Mutating a minibinder against an MmcQ/YjbR family protein

The target, an MmcQ/YjbR family DNA-binding protein from Bacteroidota or possibly one domain of it: MEEQYFNEIRKRFCSNATEIEEGKMMSFEAIKYKRKVFAFFTGNKKMVFKLGKEFNPDTQDFDINVFNPYVKRAPFNGWFEVPYSAKEYWPTLTEKSLSLLKSEM

The starting binder, a helical protein of 73 residues: NEEEEIRDLAEDVENNVDDPDDAADWLQYIIERYGDRLPDRSRRRARRRLRRGDTDEDLIQFVKDLARELAAQ

This is the structural model for those sequences.
């Protein structure tokens, strides 16, 4: 279910533009725009999005937290994870992270 | 397997590390996840840069070179 929904989202974004491709991030399945990853799916059944260093997860009304591959160290700045229980936000956040990446290029 | 992860890491770093702040995050990740696989000299240099809080333009290339060195083993 979780991975299937991620795959549906990835397929949708890839079919909309030739610059959007499947890829990998830390060995996880990912979505890329012009070779840069903006979203990926972890083994913990969550999606991770690059939303930028100024994004504040605490102001959101759904479950979203900083992405931290190492609990005892600083998190990856600007990357945020969202569980499947908040999957209704996955498509919107995929679009938001893509738009951010485009604006920085 | 870990060898595949390391090969993927070098590509991840090459494609996704665009500024010194990104490089610092990836440097910390590499040291914590794979530090024991680095040659002693490379590990000491990497830890030194992390301790100093380096965020200069040279850090980007350093992290890319470090990931490639790790993948070459």
């Amino acid at each position: 279910m979780e991975e299937q929904y991620f795959n549906e989202i990835r397929k949708r974004f890839c079919s909309n533009a030739t610059e959007i491709e499947e890829g990998k991030m830390m060995s996880f399945e990912a979505i890329k725009y012009k070779r840069k990853v903006f979203a990926f799916f972890t083994g913990n059944k969550k999606m991770v999005f690059k939303l930028g260093k100024e994004f504040n997860p605490d102001t959101q009304d759904f479950d979203i937290n900083v992405f931290n591959p190492y609990v005892k160290r600083a998190p990856f700045n600007g990357w945020f994870e969202v569980p499947y229980s908040a999957k209704e936000y996955w498509p919107t956040l995929t679009e938001k992270s893509l738009s951010l990446l485009k604006s920085e290029m | 397997n870990e060898e595949e992860e390391i090969r993927d890491l070098a590509e991840d770093v090459e494609n996704n590390v665009d500024d010194p702040d990104d490089a610092a995050d990836w440097l910390q990740y590499i040291i914590e996840r794979y530090g024991d696989r680095l040659p002693d000299r490379s590990r000491r240099r990497a830890r030194r840069r992390l301790r100093r809080g380096d965020t200069d333009e040279d850090l980007i290339q350093f992290v890319k070179d470090l990931a490639r060195e790790l993948a070459a083993q």

The site on the target includes M25, K36 and V37 in strands, and M26, K53, Y70, R73, F76 and N77 in loops. It mixes greasy side chains with positive charges, and the binder meets it with helix 1, helix 2 and the loop between them. Every structure and binding outcome here comes from prediction, with nothing measured.

Each candidate is made from, and compared with, the best design so far, called the reference. Mutations are always in the binder, and target residues are marked as such.

What happens when the starting binder takes N16I and R33F? The pair is predicted to impair binding severely. N16, in helix 1, hydrogen-bonds to the backbone of target V37, which an isoleucine side chain cannot do, while R33 in helix 2 has no steady contact. The candidate has no reliable placement on the target, so the lost bond is only a possible cause.

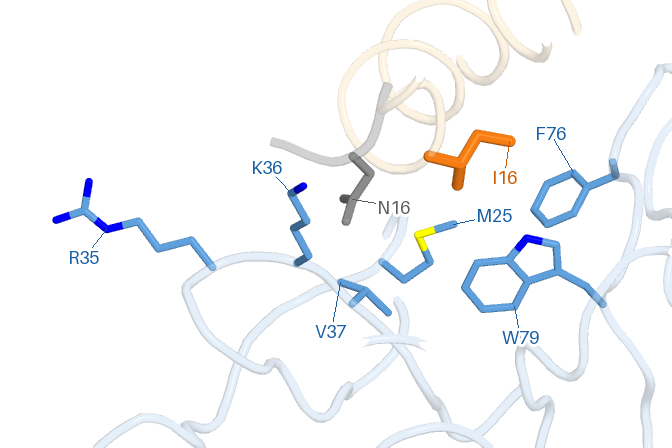
N16I near target M25, K36 and V37, with the old side chain gray, the new one orange and target residues blue. The close-ups each come from a single predicted structure, whose polar contacts are dashed; the text follows the consensus of the predictions, so the two can differ.

How do N15W, N16W and D19I fare together? The modelled interaction gets far weaker. In the reference, N15 makes a backbone hydrogen bond to target K36, N16 bonds to target V37, and the loop residue D19 forms a salt bridge with target K53. Bulky, nonpolar groups may suit this polar stretch poorly, but no trustworthy pose emerges to show which matters.

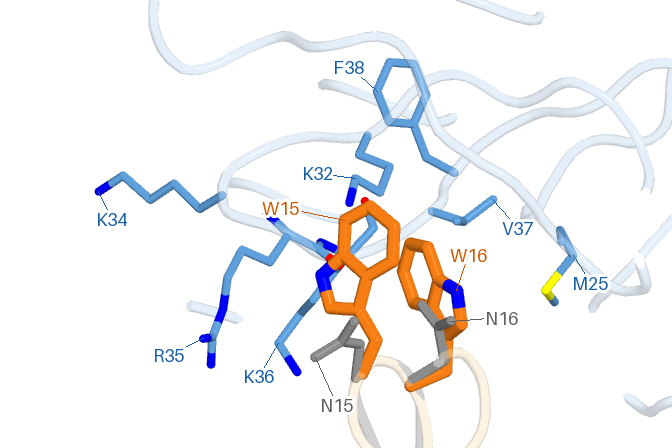
N15W and N16W, laid onto the earlier pose, near target R35, K36 and V37.

What does N15Y do alone? It is predicted to improve binding. The tyrosine keeps the backbone bond to target K36 and also packs against and hydrogen-bonds to target R35. A ring with a hydroxyl can engage both the flat face and the polar edge of arginine, which plausibly outweighs the loss of a bond between binder D25 and target N77. This candidate becomes the reference.

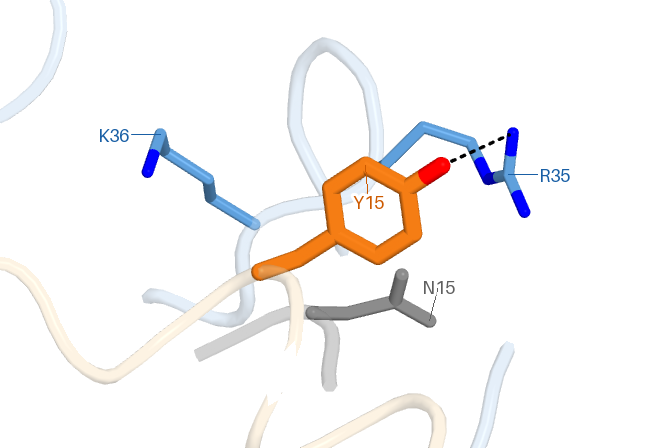
N15Y with target R35 and K36.

Does D58E make a difference? Predicted binding stays about the same. Position 58 lies in helix 4, where neither acid makes steady contact with the target, and the mutation is not kept.

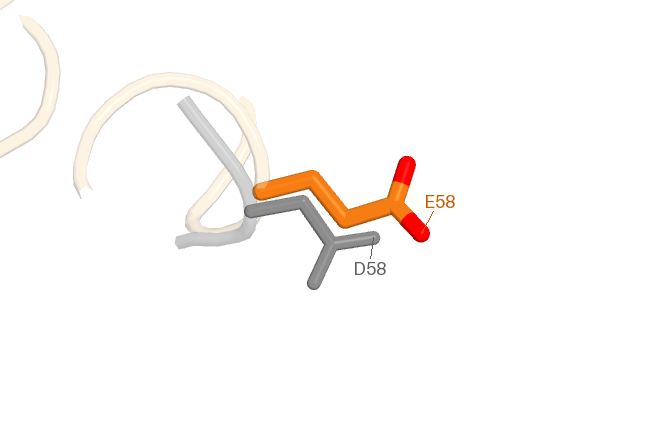
D58E, with no target residue close enough to draw.

What about D12E, D22E and Y29L? The modelled interaction gets weaker. In helix 1, E12 still lies against target M25 and bonds to the backbone of target M26. In helix 2, position 22 switches its salt bridge from target K53 to K50, and L29 retains the tyrosine's contacts with target M26, Y70 and F76. Nearby, binder Q28 loses its hold on target Y70 and A74. The smaller leucine may support this patch less well, though its effect is not isolated.

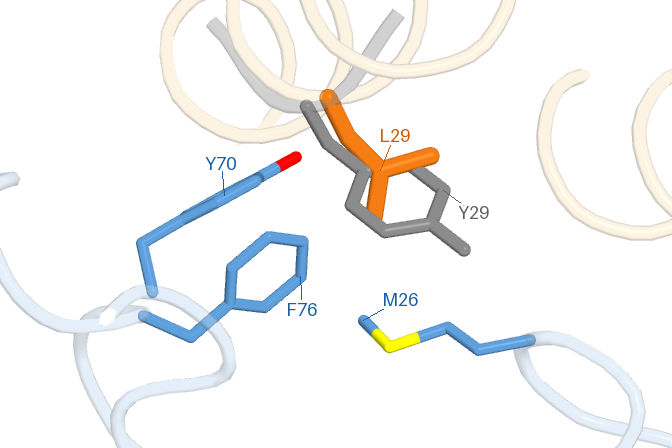
Y29L with target M26, Y70 and F76.

How does the binder respond to Y15I with W26F? Predicted binding is badly impaired, and the candidate cannot be placed with confidence. Isoleucine lacks the hydroxyl that Y15 offers target R35. Phenylalanine shrinks the ring of W26, which sits in helix 2 against target M25, M26 and F76. Either change could be responsible.

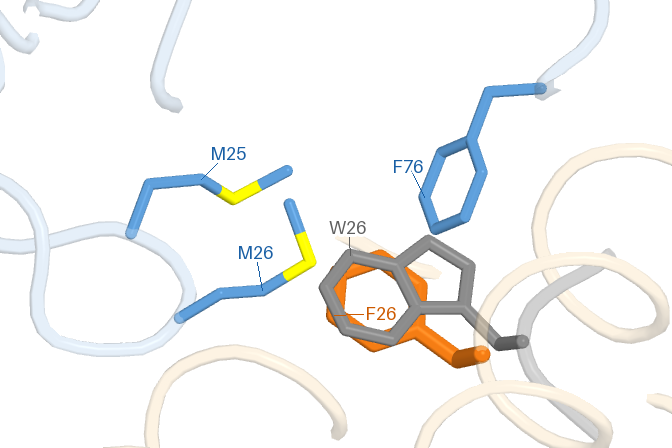
W26F with target M25, M26 and F76.

What follows from the charge reversal E5R? The modelled interaction is essentially unchanged. Both side chains rest against target S27 from helix 1, and this uncharged neighbor seems indifferent to the sign. The reference stays.

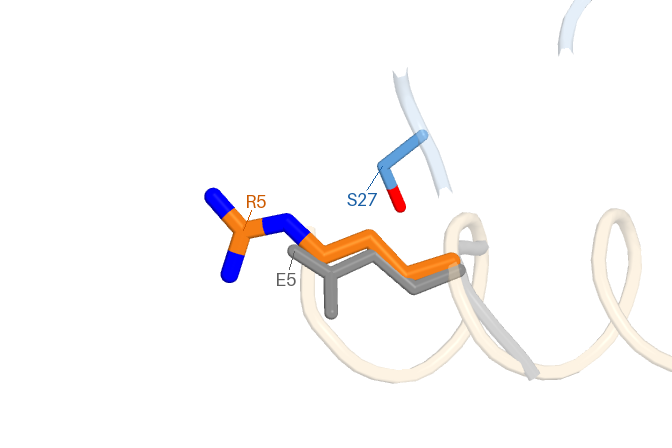
E5R beside target S27.

And if Y15L accompanies W26F? The modelled interaction again gets much weaker, with no dependable pose. Leucine, like isoleucine, cannot hydrogen-bond to target R35 through its side chain. The shared W26F is a natural suspect, but both candidates also remove Y15, so the blame remains unsettled.

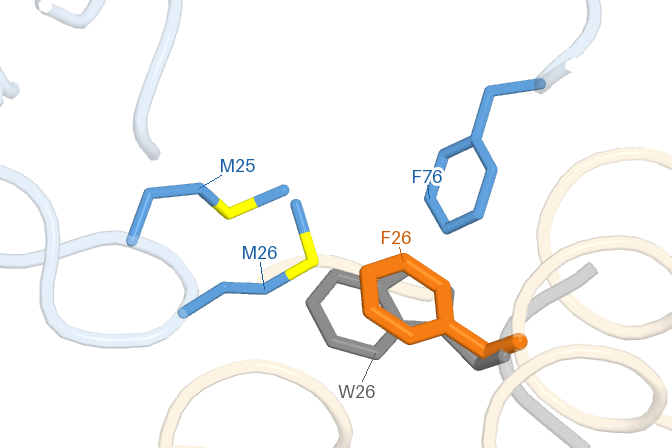
W26F, from the candidate with Y15L, near target M25, M26 and F76.

What is the effect of D8I? Predicted binding holds roughly level. D8 in helix 1 packs against target K24, and isoleucine touches target S27 as well, while binder D25 regains its bond to target N77. These additions bring no clear benefit, and D8 remains.

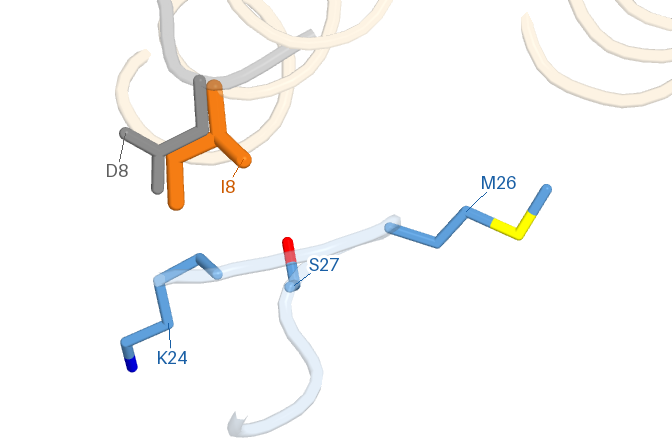
D8I near target K24, M26 and S27.

Where do E2I and E32V lead? Together they are predicted to improve binding. Position 2 has no steady target contact with either residue. V32, in helix 2, gives up the salt bridge to target R73 but still packs on target Y70 and R73, so a small nonpolar group appears sufficient there. Binder D25 recovers its bond to target N77, while Y29 loses its packing on target Y70. The contacts do not clearly explain the gain, and both mutations enter the reference.

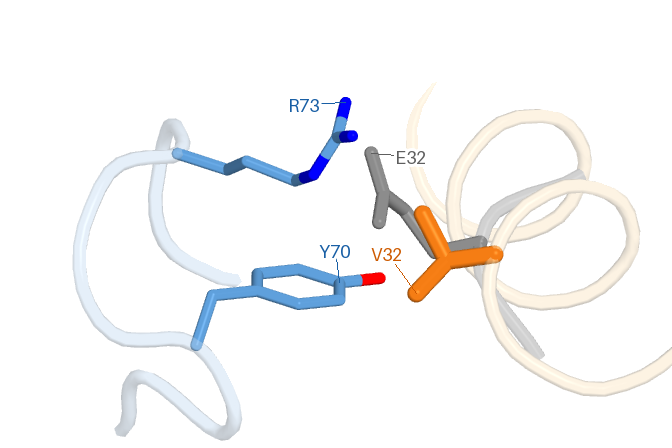
E32V with target Y70 and R73.

What comes of E5T, Y15D and D25F? This set is predicted to impair binding. Position 5 only grazes target S27 before and after, and D15 forms a salt bridge with target R35. In helix 2, D25 had packed on target F76 and bonded to both the backbone and side chain of target N77. F25 trades those bonds for packing across target M26, P69, Y70 and F76. Binder E11 also loses its salt bridges to target K32 and R35. The added packing apparently fails to repay the polar losses.

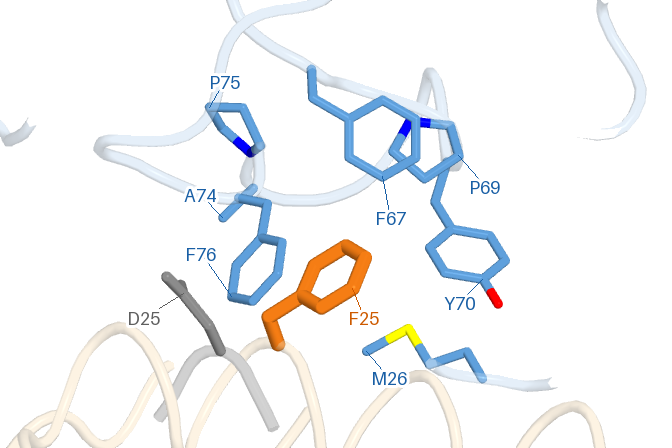
D25F near target M26, P69, Y70 and F76.

How does W26M fare by itself? The modelled interaction gets far weaker. Where tryptophan lay against target M25, M26 and F76, methionine makes no steady contact, and new packing by binder N16 and D21 does not compensate. This single mutation suggests that the patch needs a broad, rigid ring, in keeping with both W26F candidates.

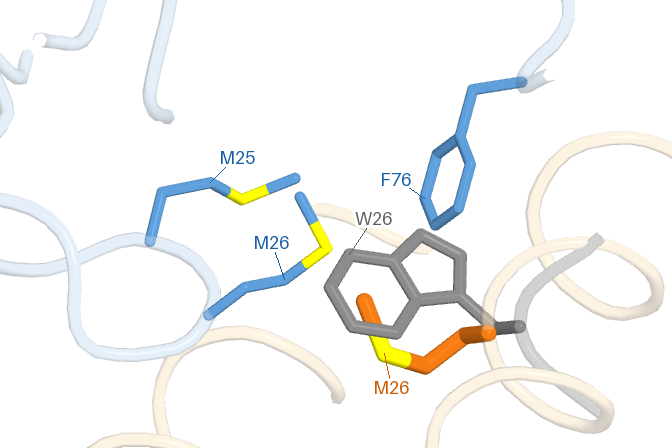
W26M with target M25, M26 and F76.

What do E5Q and D25T bring? They are predicted to impair binding greatly. Q5 loses a marginal touch on target S27. T25 packs on target Y70 and F76 but no longer bonds to target N77, which binder D21 picks up. Further off, binder D12 leaves target M25 and M26 for K32, and D18 loses its salt bridge to target K36. D25T is the likelier cause, since position 5 contributes so little contact.

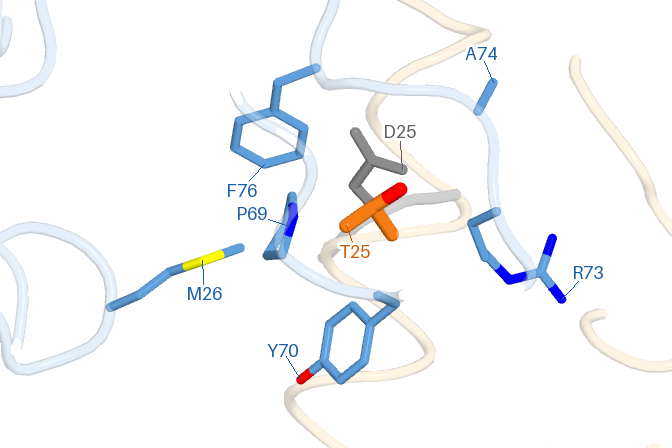
D25T near target Y70 and F76, with the old binder laid onto the new pose.

Do E5G and Y29F change the picture? Predicted binding hardly moves. Position 5 still just brushes target S27, and F29 keeps the packing on target M26 and F76 and the backbone bond to target Y70. The tyrosine hydroxyl therefore looks dispensable. Neither mutation is carried forward.

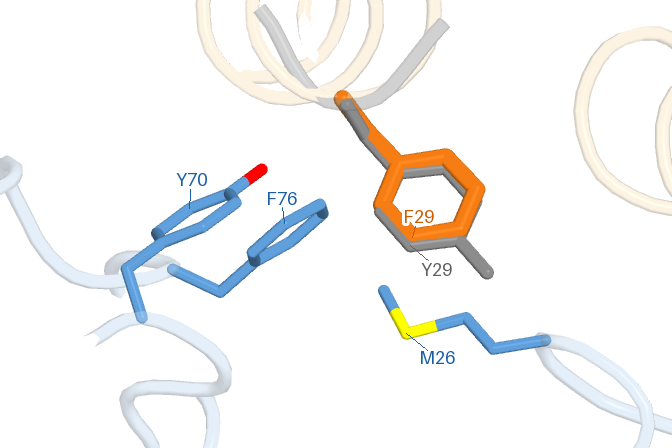
Y29F with target M26, Y70 and F76.

How do Y15S, N16Q and Y34F work out? The modelled interaction gets stronger. S15 drops the contacts with target R35 but keeps the backbone bond to target K36. The longer Q16 preserves the bond to the backbone of target V37 and adds packing on target M25 and V37. Position 34 in helix 2 has no steady contact either way, and binder D8 moves from target K24 to bond with target S27. Glutamine's reach is an appealing explanation, but credit belongs to the set, which becomes the reference.

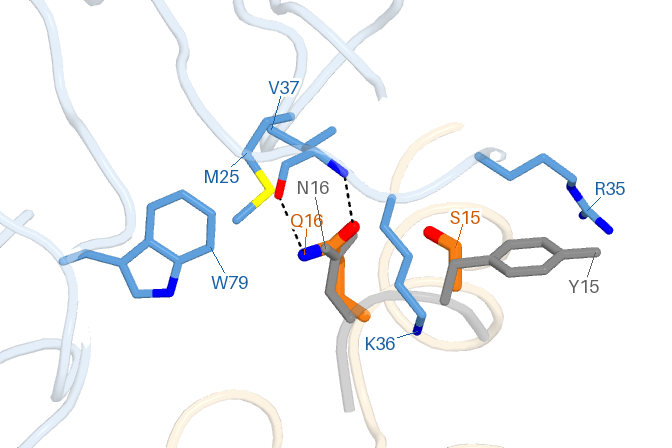
N16Q and Y15S near target M25, R35, K36 and V37.

What happens with D12N, Q16G and D25M? Binding is predicted to suffer, and the pose shifts. N12 exchanges target M25 and M26 for hydrogen bonds to target K24 and K32. G16 has no side chain to hold target V37. M25 of the binder packs on target M25, M26, F76 and W79 but abandons target N77, and binder W26 comes off target F76. Losing several directional bonds at once may let the binder slide.

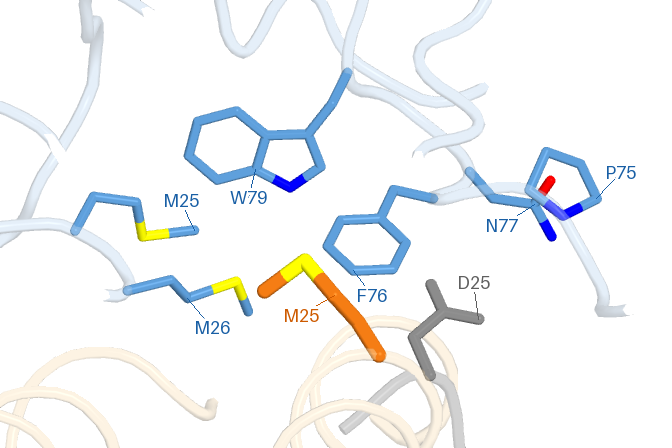
D25M near target M25, M26, F76, N77 and W79.

What about E3R together with E5R? The pair is predicted to improve binding. In helix 1, position 3 has no steady contact and position 5 barely reaches target S27, before or after. Elsewhere, binder D8 gains packing on target S27, and R33 bonds to the backbone of target P69. E5R alone was neutral in an earlier reference, so E3R or the combination may act indirectly, in a way the contacts leave unclear. Both join the reference.

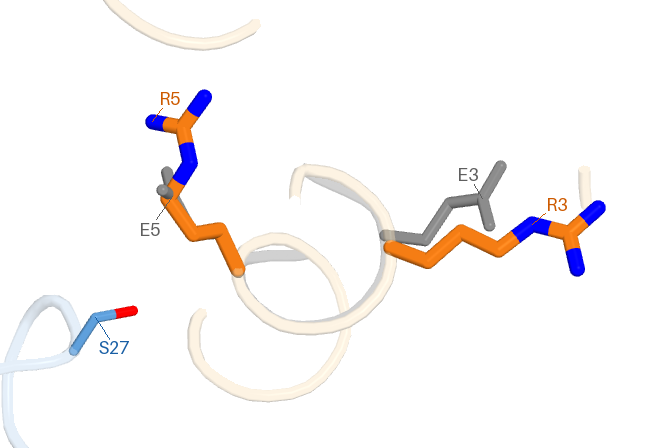
E3R and E5R, shown with target S27.

How does the binder take D18Y and D25N? The modelled interaction weakens sharply. In the loop, Y18 replaces the salt bridge to target K36 with packing on target K36 and L101 and a bond to target K50. N25 keeps target F76 and the backbone of target N77 but loses the bond to its side chain. Binder S15 releases target K36, and D19 turns from target K53 to K50. Removing two acids beside a lysine-rich surface may be the cost, though their shares are unknown.

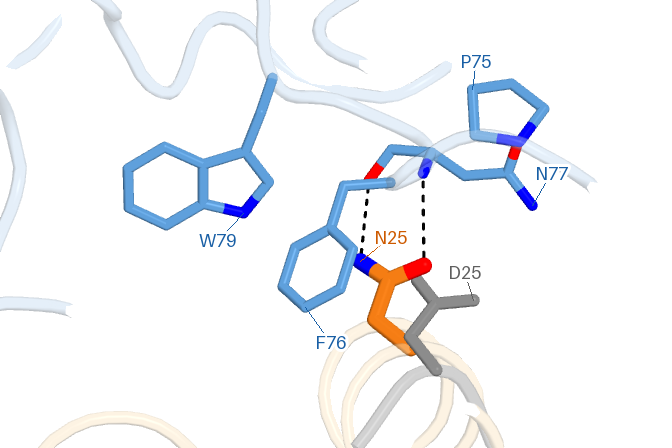
D25N near target F76, N77 and W79.

What results from D12W and Y29M? They are predicted to impair binding heavily, with a shift in pose. W12 packs widely, on target M25, M26, F40, F67, F76 and W79, but lacks the aspartate's bond to the backbone of target M26. M29 touches only target Y70, giving up target M26 and F76, and binder S15 loses target K36. The large ring may gain its contacts by displacing the rest of the interface.

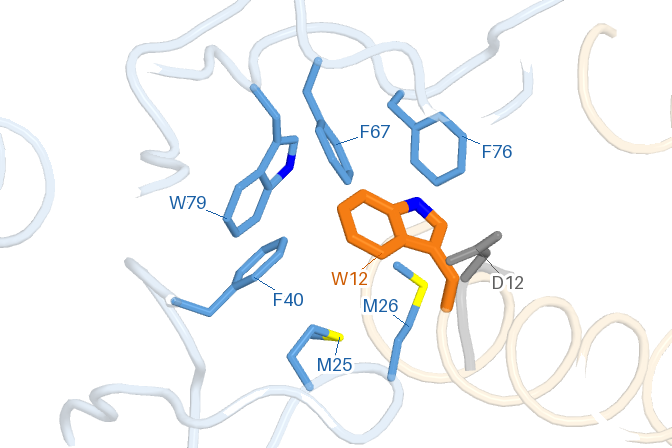
D12W near target M25, M26, F76 and W79, with the old binder laid onto the new pose.

The best design overall is the reference made by E3R and E5R. Relative to the start it carries E2I, E3R, E5R, N15S, N16Q, E32V and Y34F. Its interface is modelled with confidence, and it is predicted to bind far more strongly than the starting binder.

Its sequence: NIRERIRDLAEDVESQVDDPDDAADWLQYIIVRFGDRLPDRSRRRARRRLRRGDTDEDLIQFVKDLARELAAQ

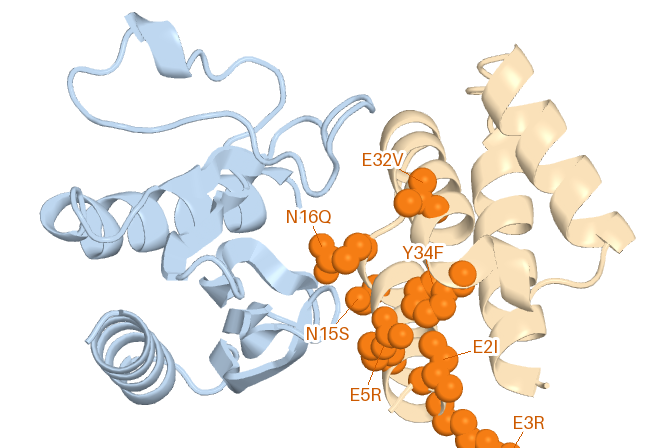
The final complex, with the target pale blue, the binder pale orange and side chains that differ from the start as orange spheres.

For this target, the predictions favor a hydrophobic center on helix 2. Binder W26 against target M25, M26 and F76 has the clearest support. Beside it, position 29 does well with tyrosine or phenylalanine, and valine serves at 32 against target Y70 and R73.

Around that center they favor polar side chains: D12 for the backbone of target M26, glutamine at 16 for target V37, D25 for target N77, and acids at 18, 19 and 21 for target K36 and K53. Position 15 accommodates serine or tyrosine, both keeping the backbone bond to target K36. Positions 5, 8 and 58 tolerate the substitutions tried, and the favored arginines at 3 and 5 have no clear direct role.

The predictions argue against shrinking W26 or trading the polar anchors for more nonpolar packing. Every candidate that replaces D25 has weaker predicted binding, as does every one with a large nonpolar residue at 12 or 16, although all of these carry other mutations too.